# A nanobody against a LIM zinc-binding domain protein

A helical histidine, flanked by asparagine and phenylalanine, marked the site on this LIM zinc-binding domain-containing protein from Tylenchina. Every structure and binding outcome here was computed, and none was measured.

Target: MNFSSGPRRKICYLCKQPIDVMAPKVEIQRQTVHKECFRCCICDEHLLPGYCAMDDGLCQIDFLFNHFGPLWFCHKHMMLGSGEKLEMLKQKMRNAGVNIA

Starting nanobody: QVQLVESGGGLVQAGGSLRLSCAASGRLSEFSTVGWFRQAQGKEREFVATIYSSSGRTYYTNSVKGRFTISRDDATNTVYLQMNSLKPEDTAIYYCAAALRFPASEELFKELALYWGQGTQVTVSS

This is the structural model for those sequences.
């Protein structure tokens, strides 16, 4: 079901859906996202601009991107090494019952 | 693999109610969102409702707002869809879907890293 031609709404970079004009949004690196979508890959806590980071190395791993999308981490988890973050994401997948190649 | 199993479908008269259940082989709380899609014969699969694991916040497509309620019980590892005031237009196969990240978007739930159940038929007679 598609919305009709209408207001100039931005598209959330993370979920790819229009952001209602009234909905809370965050601007990150010239991209707009729903505030509700801007969450840590590991713990799902809301992210705060300036207190979060991507992991460039992990973003190169195709199966992670396929399952998690862009890999943003909260203040607590961004301090971990990439190997530790990877293992935590793999464990999250295992706990969910997702097969890991 | 993740296995999502829907139940609770069936035949019901217009105005009636049904409660769908989605159980999983893995821990549902590990998914960022769990939700429901439906597909009527001859139509594309469409978003119905979703619930966020961490906040409990819910989203609904416009045609079901006020009639359908999605809920979650972590103790039983189950997500429910309570469907009230059913209409013949609600007739469809209902699918449970889960995502490790991000929300109820029709585009995301159809394309990226989604885990689907087999579906349960809901038929609403006039």
């Amino acid at each position: 079901m598609n919305f009709s031609s209408g207001p100039r709404r931005k598209i959330c970079y993370l979920c790819k859906q229009p952001i209602d004009v009234m909905a809370p949004k965050v601007e990150i690196q010239r991209q707009t996202v729903h505030k509700e979508c801007f969450r840590c890959c590991i713990c799902d806590e809301h992210l705060l601009p300036g207190y979060c980071a991507m992991d460039d190395g992990l973003c190169q791993i195709d199966f992670l991107f396929n399952h998690f999308g862009p890999l943003w981490f909260c203040h607590k988890h961004m301090m971990l090494g990439s190997g530790e973050k990877l293992e935590m994401l793999k464990q999250k997948m295992r706990n969910a019952g997702v097969n890991i190649a | 693999q993740v296995q999502l199993v829907e139940s609770g479908g069936g035949l019901v008269q217009a105005g009636g109610s049904l409660r769908l259940s989605c159980a999983a082989s893995g821990r549902l709380s590990e998914f960022s969102t769990v939700g429901w899609f439906r597909q009527a014969q001859g139509k594309e699969r469409e978003f119905v409702a979703t619930i966020y694991s961490s906040s409990g916040r819910t989203y609904y497509t416009n045609s079901v707002k006020g009639r359908f309620t999605i809920s979650r019980d972590d103790a039983t590892n189950t997500v429910y869809l309570q469907m009230n005031s059913l209409k013949p237009e609600d007739t469809a196969i209902y699918y449970c879907a889960a995502a490790l990240r991000f929300p109820a978007s029709e585009e995301l739930f159809k394309e990226l890293a989604l885990y689907w159940g087999q579906g349960t038929q809901v038929t609403v007679s006039s």

Numbering ran sequentially along each chain, with no antibody scheme. That histidine, target H67, initially lay against the binder's L100, A113 and Y115, all in CDR3. CDR1 met the target helix bearing K92, N95 and A96, while CDR2 faced target E36 and R39. Each step mutated the incumbent, the best design so far.

## Step 1

Change: R27L+E30Y+S32K. Predicted effect on the binder's hold on the target: looser. In CDR1, R27 had shared a backbone hydrogen bond with target N95, E30 had formed a salt bridge with target K92, and S32 had grazed target D44. The variant could not be placed reliably, and no single mutation could be blamed.

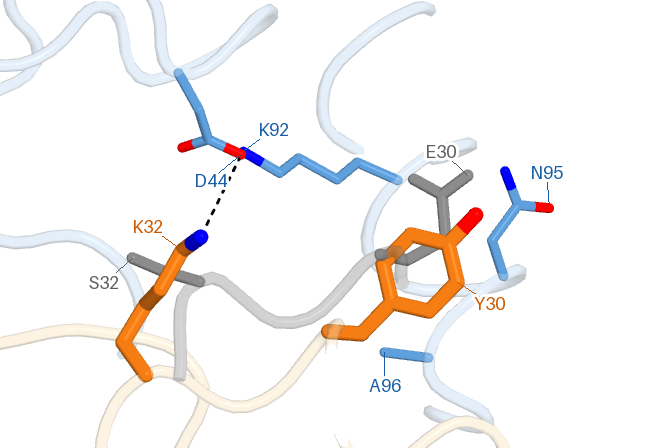
E30Y and S32K near target D44, K92, N95 and A96, with old side chains gray, new ones orange and target residues blue. In every panel, a dashed line is a polar contact in that particular model; the text goes by what most predictions agree on, which may be fewer bonds.

## Step 2

Put simply, E30R was predicted to make the binder stick less tightly. It replaced the acidic partner of target K92 with a longer, positive side chain, and no dependable pose emerged. Charge repulsion or crowding could have been responsible.

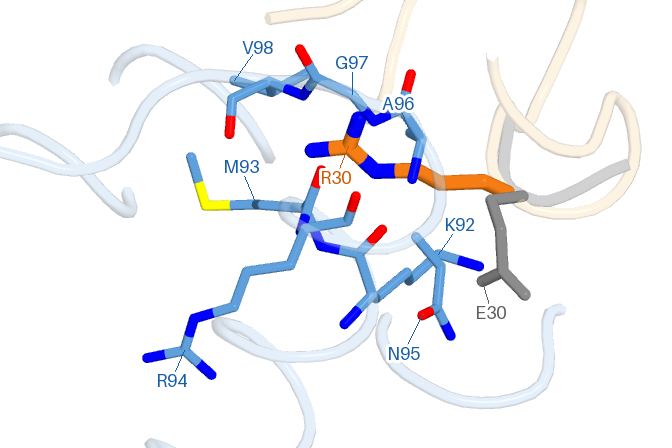
E30R, overlaid on the earlier pose, beside target K92, N95 and A96.

## Step 3

Upon F102Y, the complex was expected to form more readily. This CDR3 phenylalanine had rested against target L14 and C37. With the binder repositioned, tyrosine lay against target R39 and D44 and hydrogen-bonded to R39. The added hydroxyl probably let the ring suit this charged patch. The variant became the incumbent.

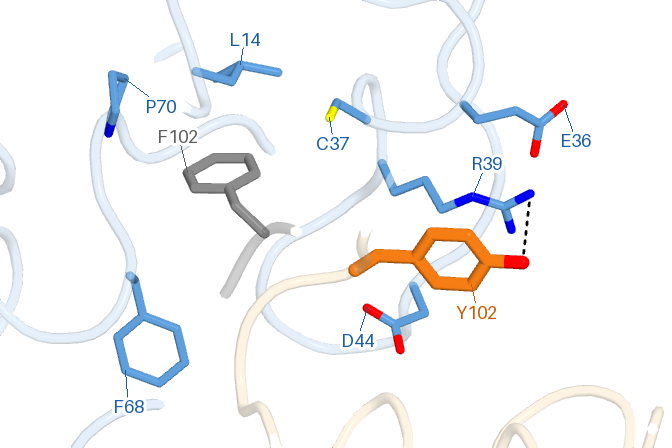
F102Y among target L14, C37, R39 and D44.

## Step 4

Change: F31W+S54I. Effect on the modelled hold: far looser. F31 in CDR1 had leaned on target A96, and S54 in CDR2 had skimmed target C43 and D44. Both replacements added bulk, and isoleucine removed a hydroxyl near an acid, but the uncertain pose left the cause open.

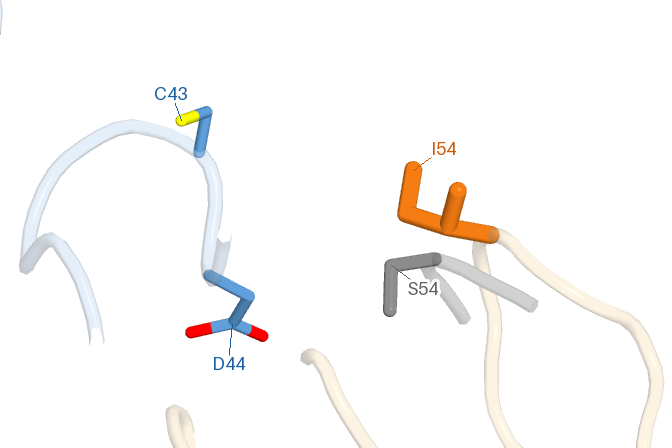
S54I, overlaid on the earlier pose, near target C43 and D44.

## Step 5

Y102K, put simply, made the binder stick far less tightly in the prediction. Tyrosine's ring and its hydrogen bond to target R39 were removed, and no credible pose remained. Lysine might have paired with target D44, but the patch apparently preferred a neutral aromatic to another positive charge beside R39.

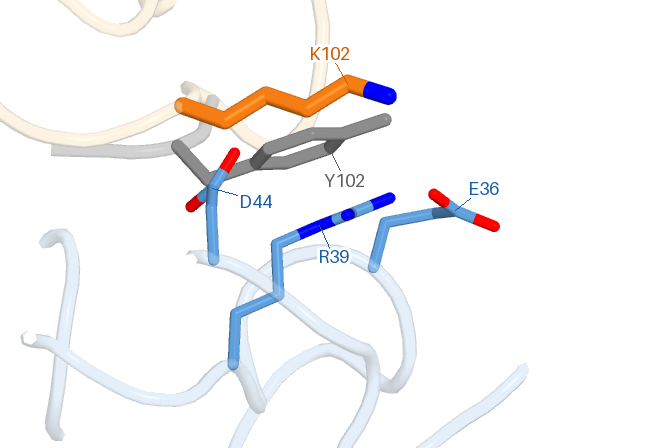
Y102K near target E36, R39 and D44.

## Step 6

Upon R101K+E111N+Y115R, the complex was computed to form far less readily, and its geometry was unresolved. In CDR3, R101 had hydrogen-bonded to the backbone of target L14 and F68, E111 had touched target Q17, and Y115 had hydrogen-bonded to target H67. Lysine kept arginine's charge without its branched hydrogen-bond donors, one possible cost among several.

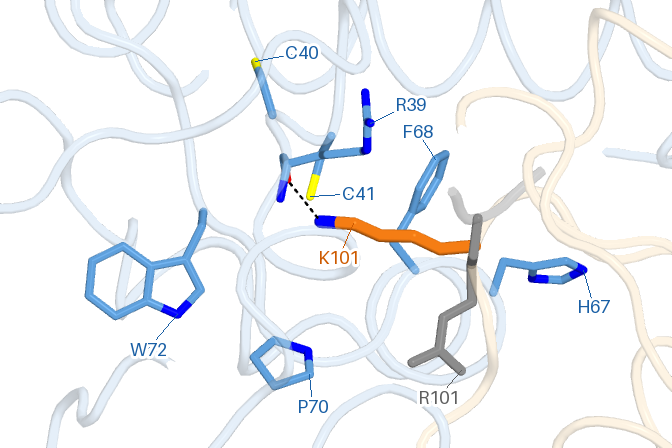
R101K near target R39, H67, F68 and P70.

## Step 7

Change: E30S+L100F. Predicted effect on the hold: tighter. L100 in CDR3 had met target F68, whereas phenylalanine also reached H67, K92, M93, A96 and V98. The broad ring plausibly filled this largely nonpolar hollow better, although it was not tested alone. S30 stayed against target N95 and A96 without the salt bridge to K92, which thus proved dispensable here. Both mutations were carried forward.

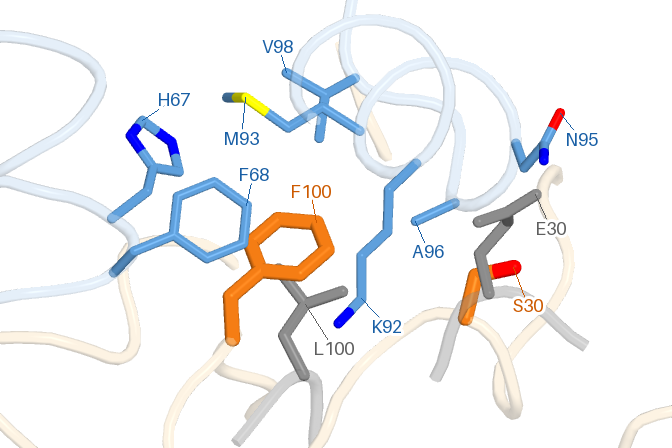
L100F and E30S among target H67, F68, K92, M93, N95, A96 and V98.

## Step 8

In short, G26L+F100P+L112F was expected to make the binder stick far less tightly. Proline removed the ring from the hollow around target F68 and constrained the CDR3 backbone. G26 in CDR1 had brushed target N95, A96 and G97, while L112 in CDR3 had made no lasting contact. Without a trustworthy pose, their effects could not be separated.

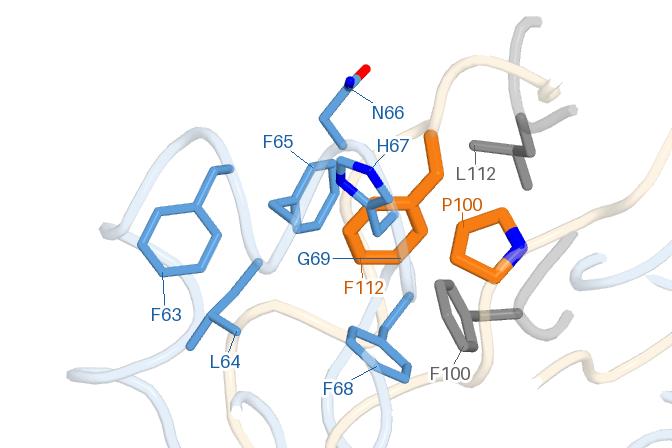
F100P and L112F, overlaid on the earlier pose, near target N66, H67 and F68.

## Step 9

Upon G26I, the modelled complex formed far less readily. Glycine's light touch on target N95, A96 and G97 gave way to an undetermined pose. Like step 8, this suggested that the position lacked room for a bulky side chain, or needed glycine's backbone freedom.

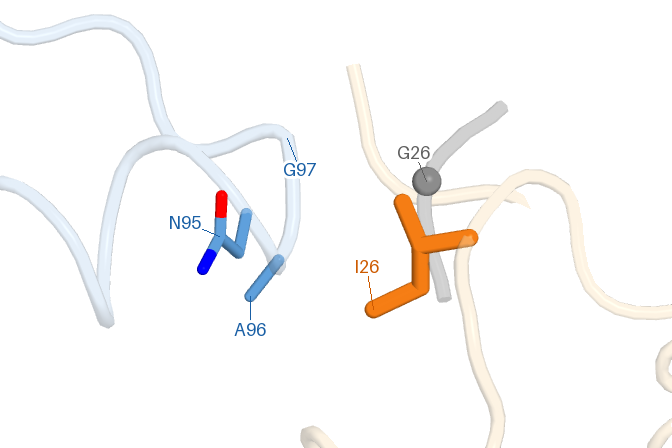
G26I beside target N95, A96 and G97.

## Step 10

Change: S30G+F100L+L114D. Effect on the computed hold: looser. Of phenylalanine's partners in the target hollow, leucine kept only H67. G30 merely grazed the target helix where serine had rested, and D114 in CDR3 lost leucine's contact with target H67. The emptier hollow was a likely, though unisolated, contributor.

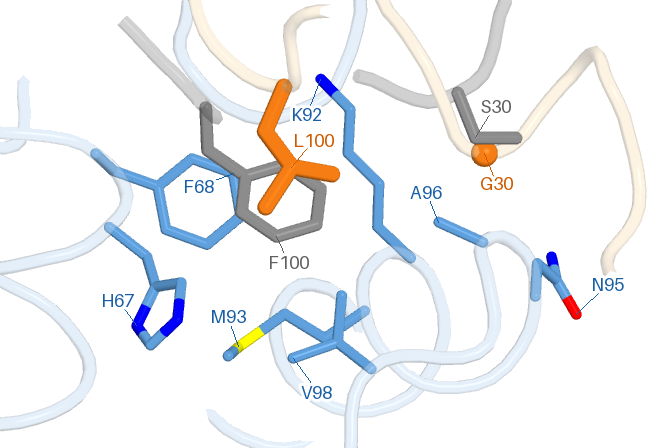
F100L and S30G among target H67, F68, K92, M93, N95, A96 and V98.

## Step 11

Put simply, F100H+L108A was predicted to make the binder stick far less tightly. Histidine retained target H67 and F68 but lost K92, M93, A96 and V98. In CDR3, A108 kept leucine's contact with target C15 and added Q17. Suspicion therefore fell on the smaller, more polar ring at position 100.

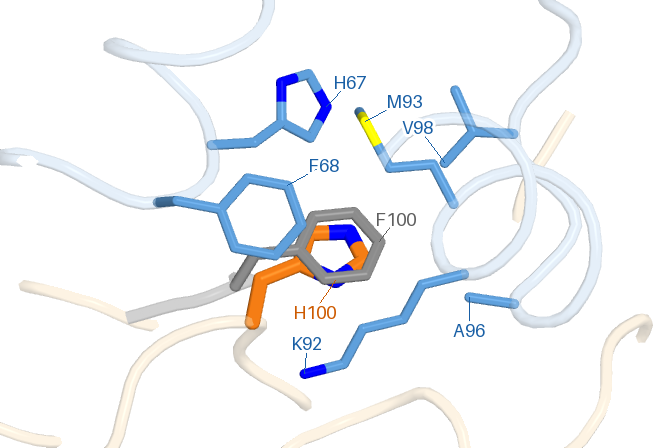
F100H among target H67, F68, K92, M93, A96 and V98.

## Step 12

Upon L28I+A104P+L112N, the complex was expected to form more readily. A104 in CDR3 had only brushed target C15, whereas proline settled against target H34 and C37, perhaps also stiffening the loop. Position 28 in CDR1 had no steady contact before or after, and N112 just reached target C15. The three entered the incumbent together, with credit unassigned.

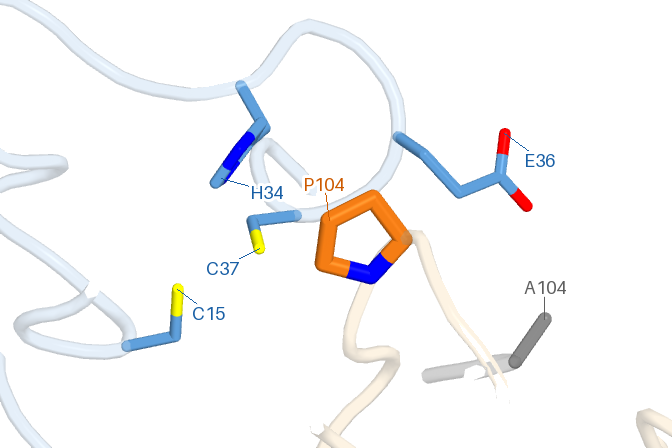
A104P near target C15, H34, E36 and C37, with the old binder overlaid on the new pose.

## Step 13

Change: S32I+R101G+P104R. Predicted effect on the hold: far looser. The mutations removed the S32 hydroxyl bonded to target D44, the R101 side chain bonded to the backbone of target F65 and N66, and the proline lying against target H34 and C37. Any of these losses might explain why no convincing pose was found.

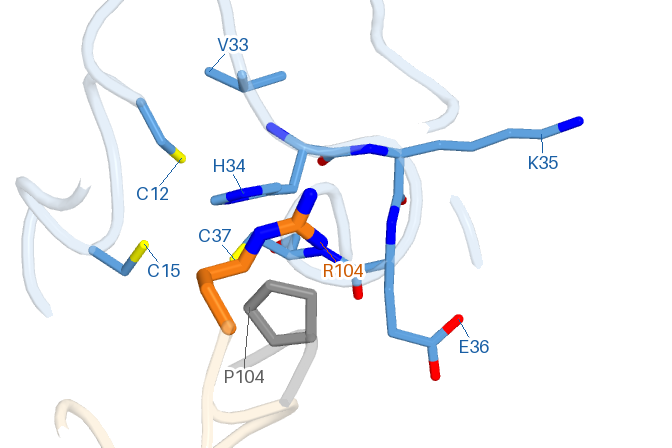
P104R, overlaid on the earlier pose, near target C15, H34 and C37.

## Step 14

F31Y+S54K+Y115G, in short, made the modelled binder stick less tightly. Y31 added a hydrogen bond to the backbone of target A96, and K54 gained a salt bridge with target E45. Glycine, however, gave up Y115's hydrogen bond to target H67 and its packing against H67 and V98. That loss may have outweighed the new polar contacts.

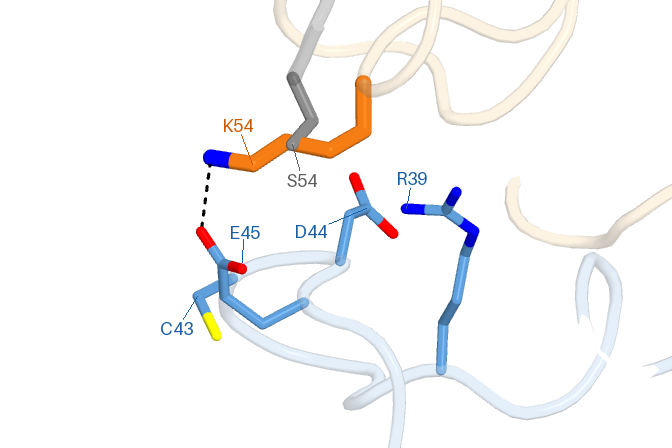
S54K near target R39, C43, D44 and E45.

## Step 15

Upon R57L+R101F+Y102L, the complex was computed to form far less readily, and the binder sat differently. L57 in CDR2 still touched target E36, but without arginine's salt bridge. F101 lay against target H67, F68 and G69, its side chain unable to hydrogen-bond to their backbone. L102 left target R39 and D44 and only skimmed L14 and C15. Nonpolar contact seemed a poor substitute for these polar interactions.

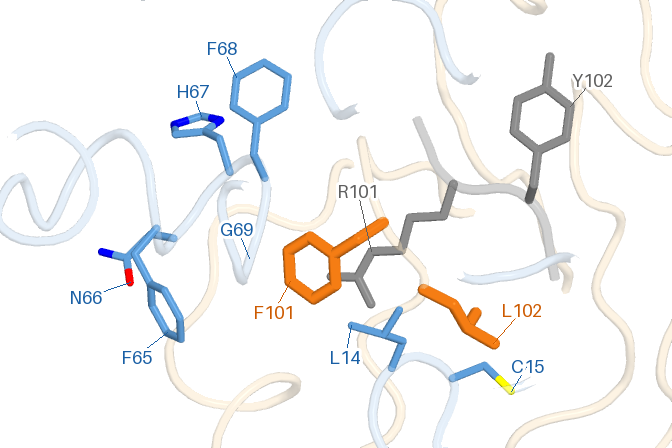
R101F and Y102L near target L14, C15, H67, F68 and G69.

## Step 16

Change: S55G+A99T+L114S. Effect on the predicted hold: tighter. Position 55 in CDR2 and position 99 in CDR3 had no steady target contact before or after, and S114 gave up leucine's contact with target H67. These contacts did not explain the gain. Nearby, binder S53 and S54 acquired hydrogen bonds to target D44 and R39, respectively, so the loops may have adjusted. All three mutations were kept.

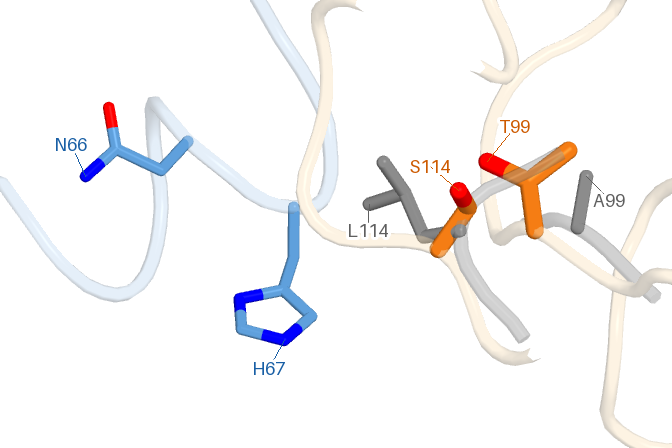
L114S and A99T near target N66 and H67.

## The resulting design

The step 16 variant was the best overall, with a confidently modelled interface and far stronger predicted binding than the start. It carried L28I+E30S+S55G+A99T+L100F+F102Y+A104P+L112N+L114S.

Final nanobody: QVQLVESGGGLVQAGGSLRLSCAASGRISSFSTVGWFRQAQGKEREFVATIYSSGGRTYYTNSVKGRFTISRDDATNTVYLQMNSLKPEDTAIYYCAATFRYPPSEELFKENASYWGQGTQVTVSS

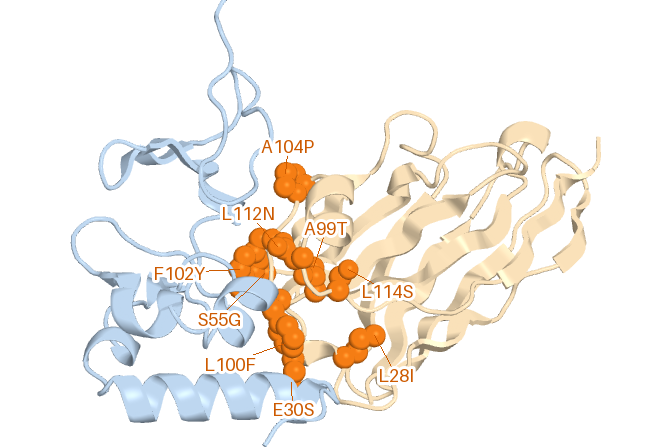
The whole final complex, with the target pale blue, the binder pale orange and side chains that differ from the start as orange spheres.

## What the target wanted

The predictions favored an interface carried mainly by CDR3: phenylalanine at binder position 100, in the hollow lined by target H67, F68, M93, A96 and V98, and tyrosine at 102, against target R39 and D44. Arginine at 101, bonding to target backbone, and tyrosine at 115, bonding to target H67, also appeared valuable, although neither was mutated alone. Proline at 104 came with one of the gains.

Around that core, the favored binder kept glycine at 26, serine at 30, serines at 32, 53 and 54 near target D44, and arginine at 57 opposite target E36. The clearest things to avoid were isoleucine at 26, arginine at 30 and lysine at 102, each unfavorable on its own. Combinations that removed F100, R101 or Y115 were also consistently predicted to bind more weakly.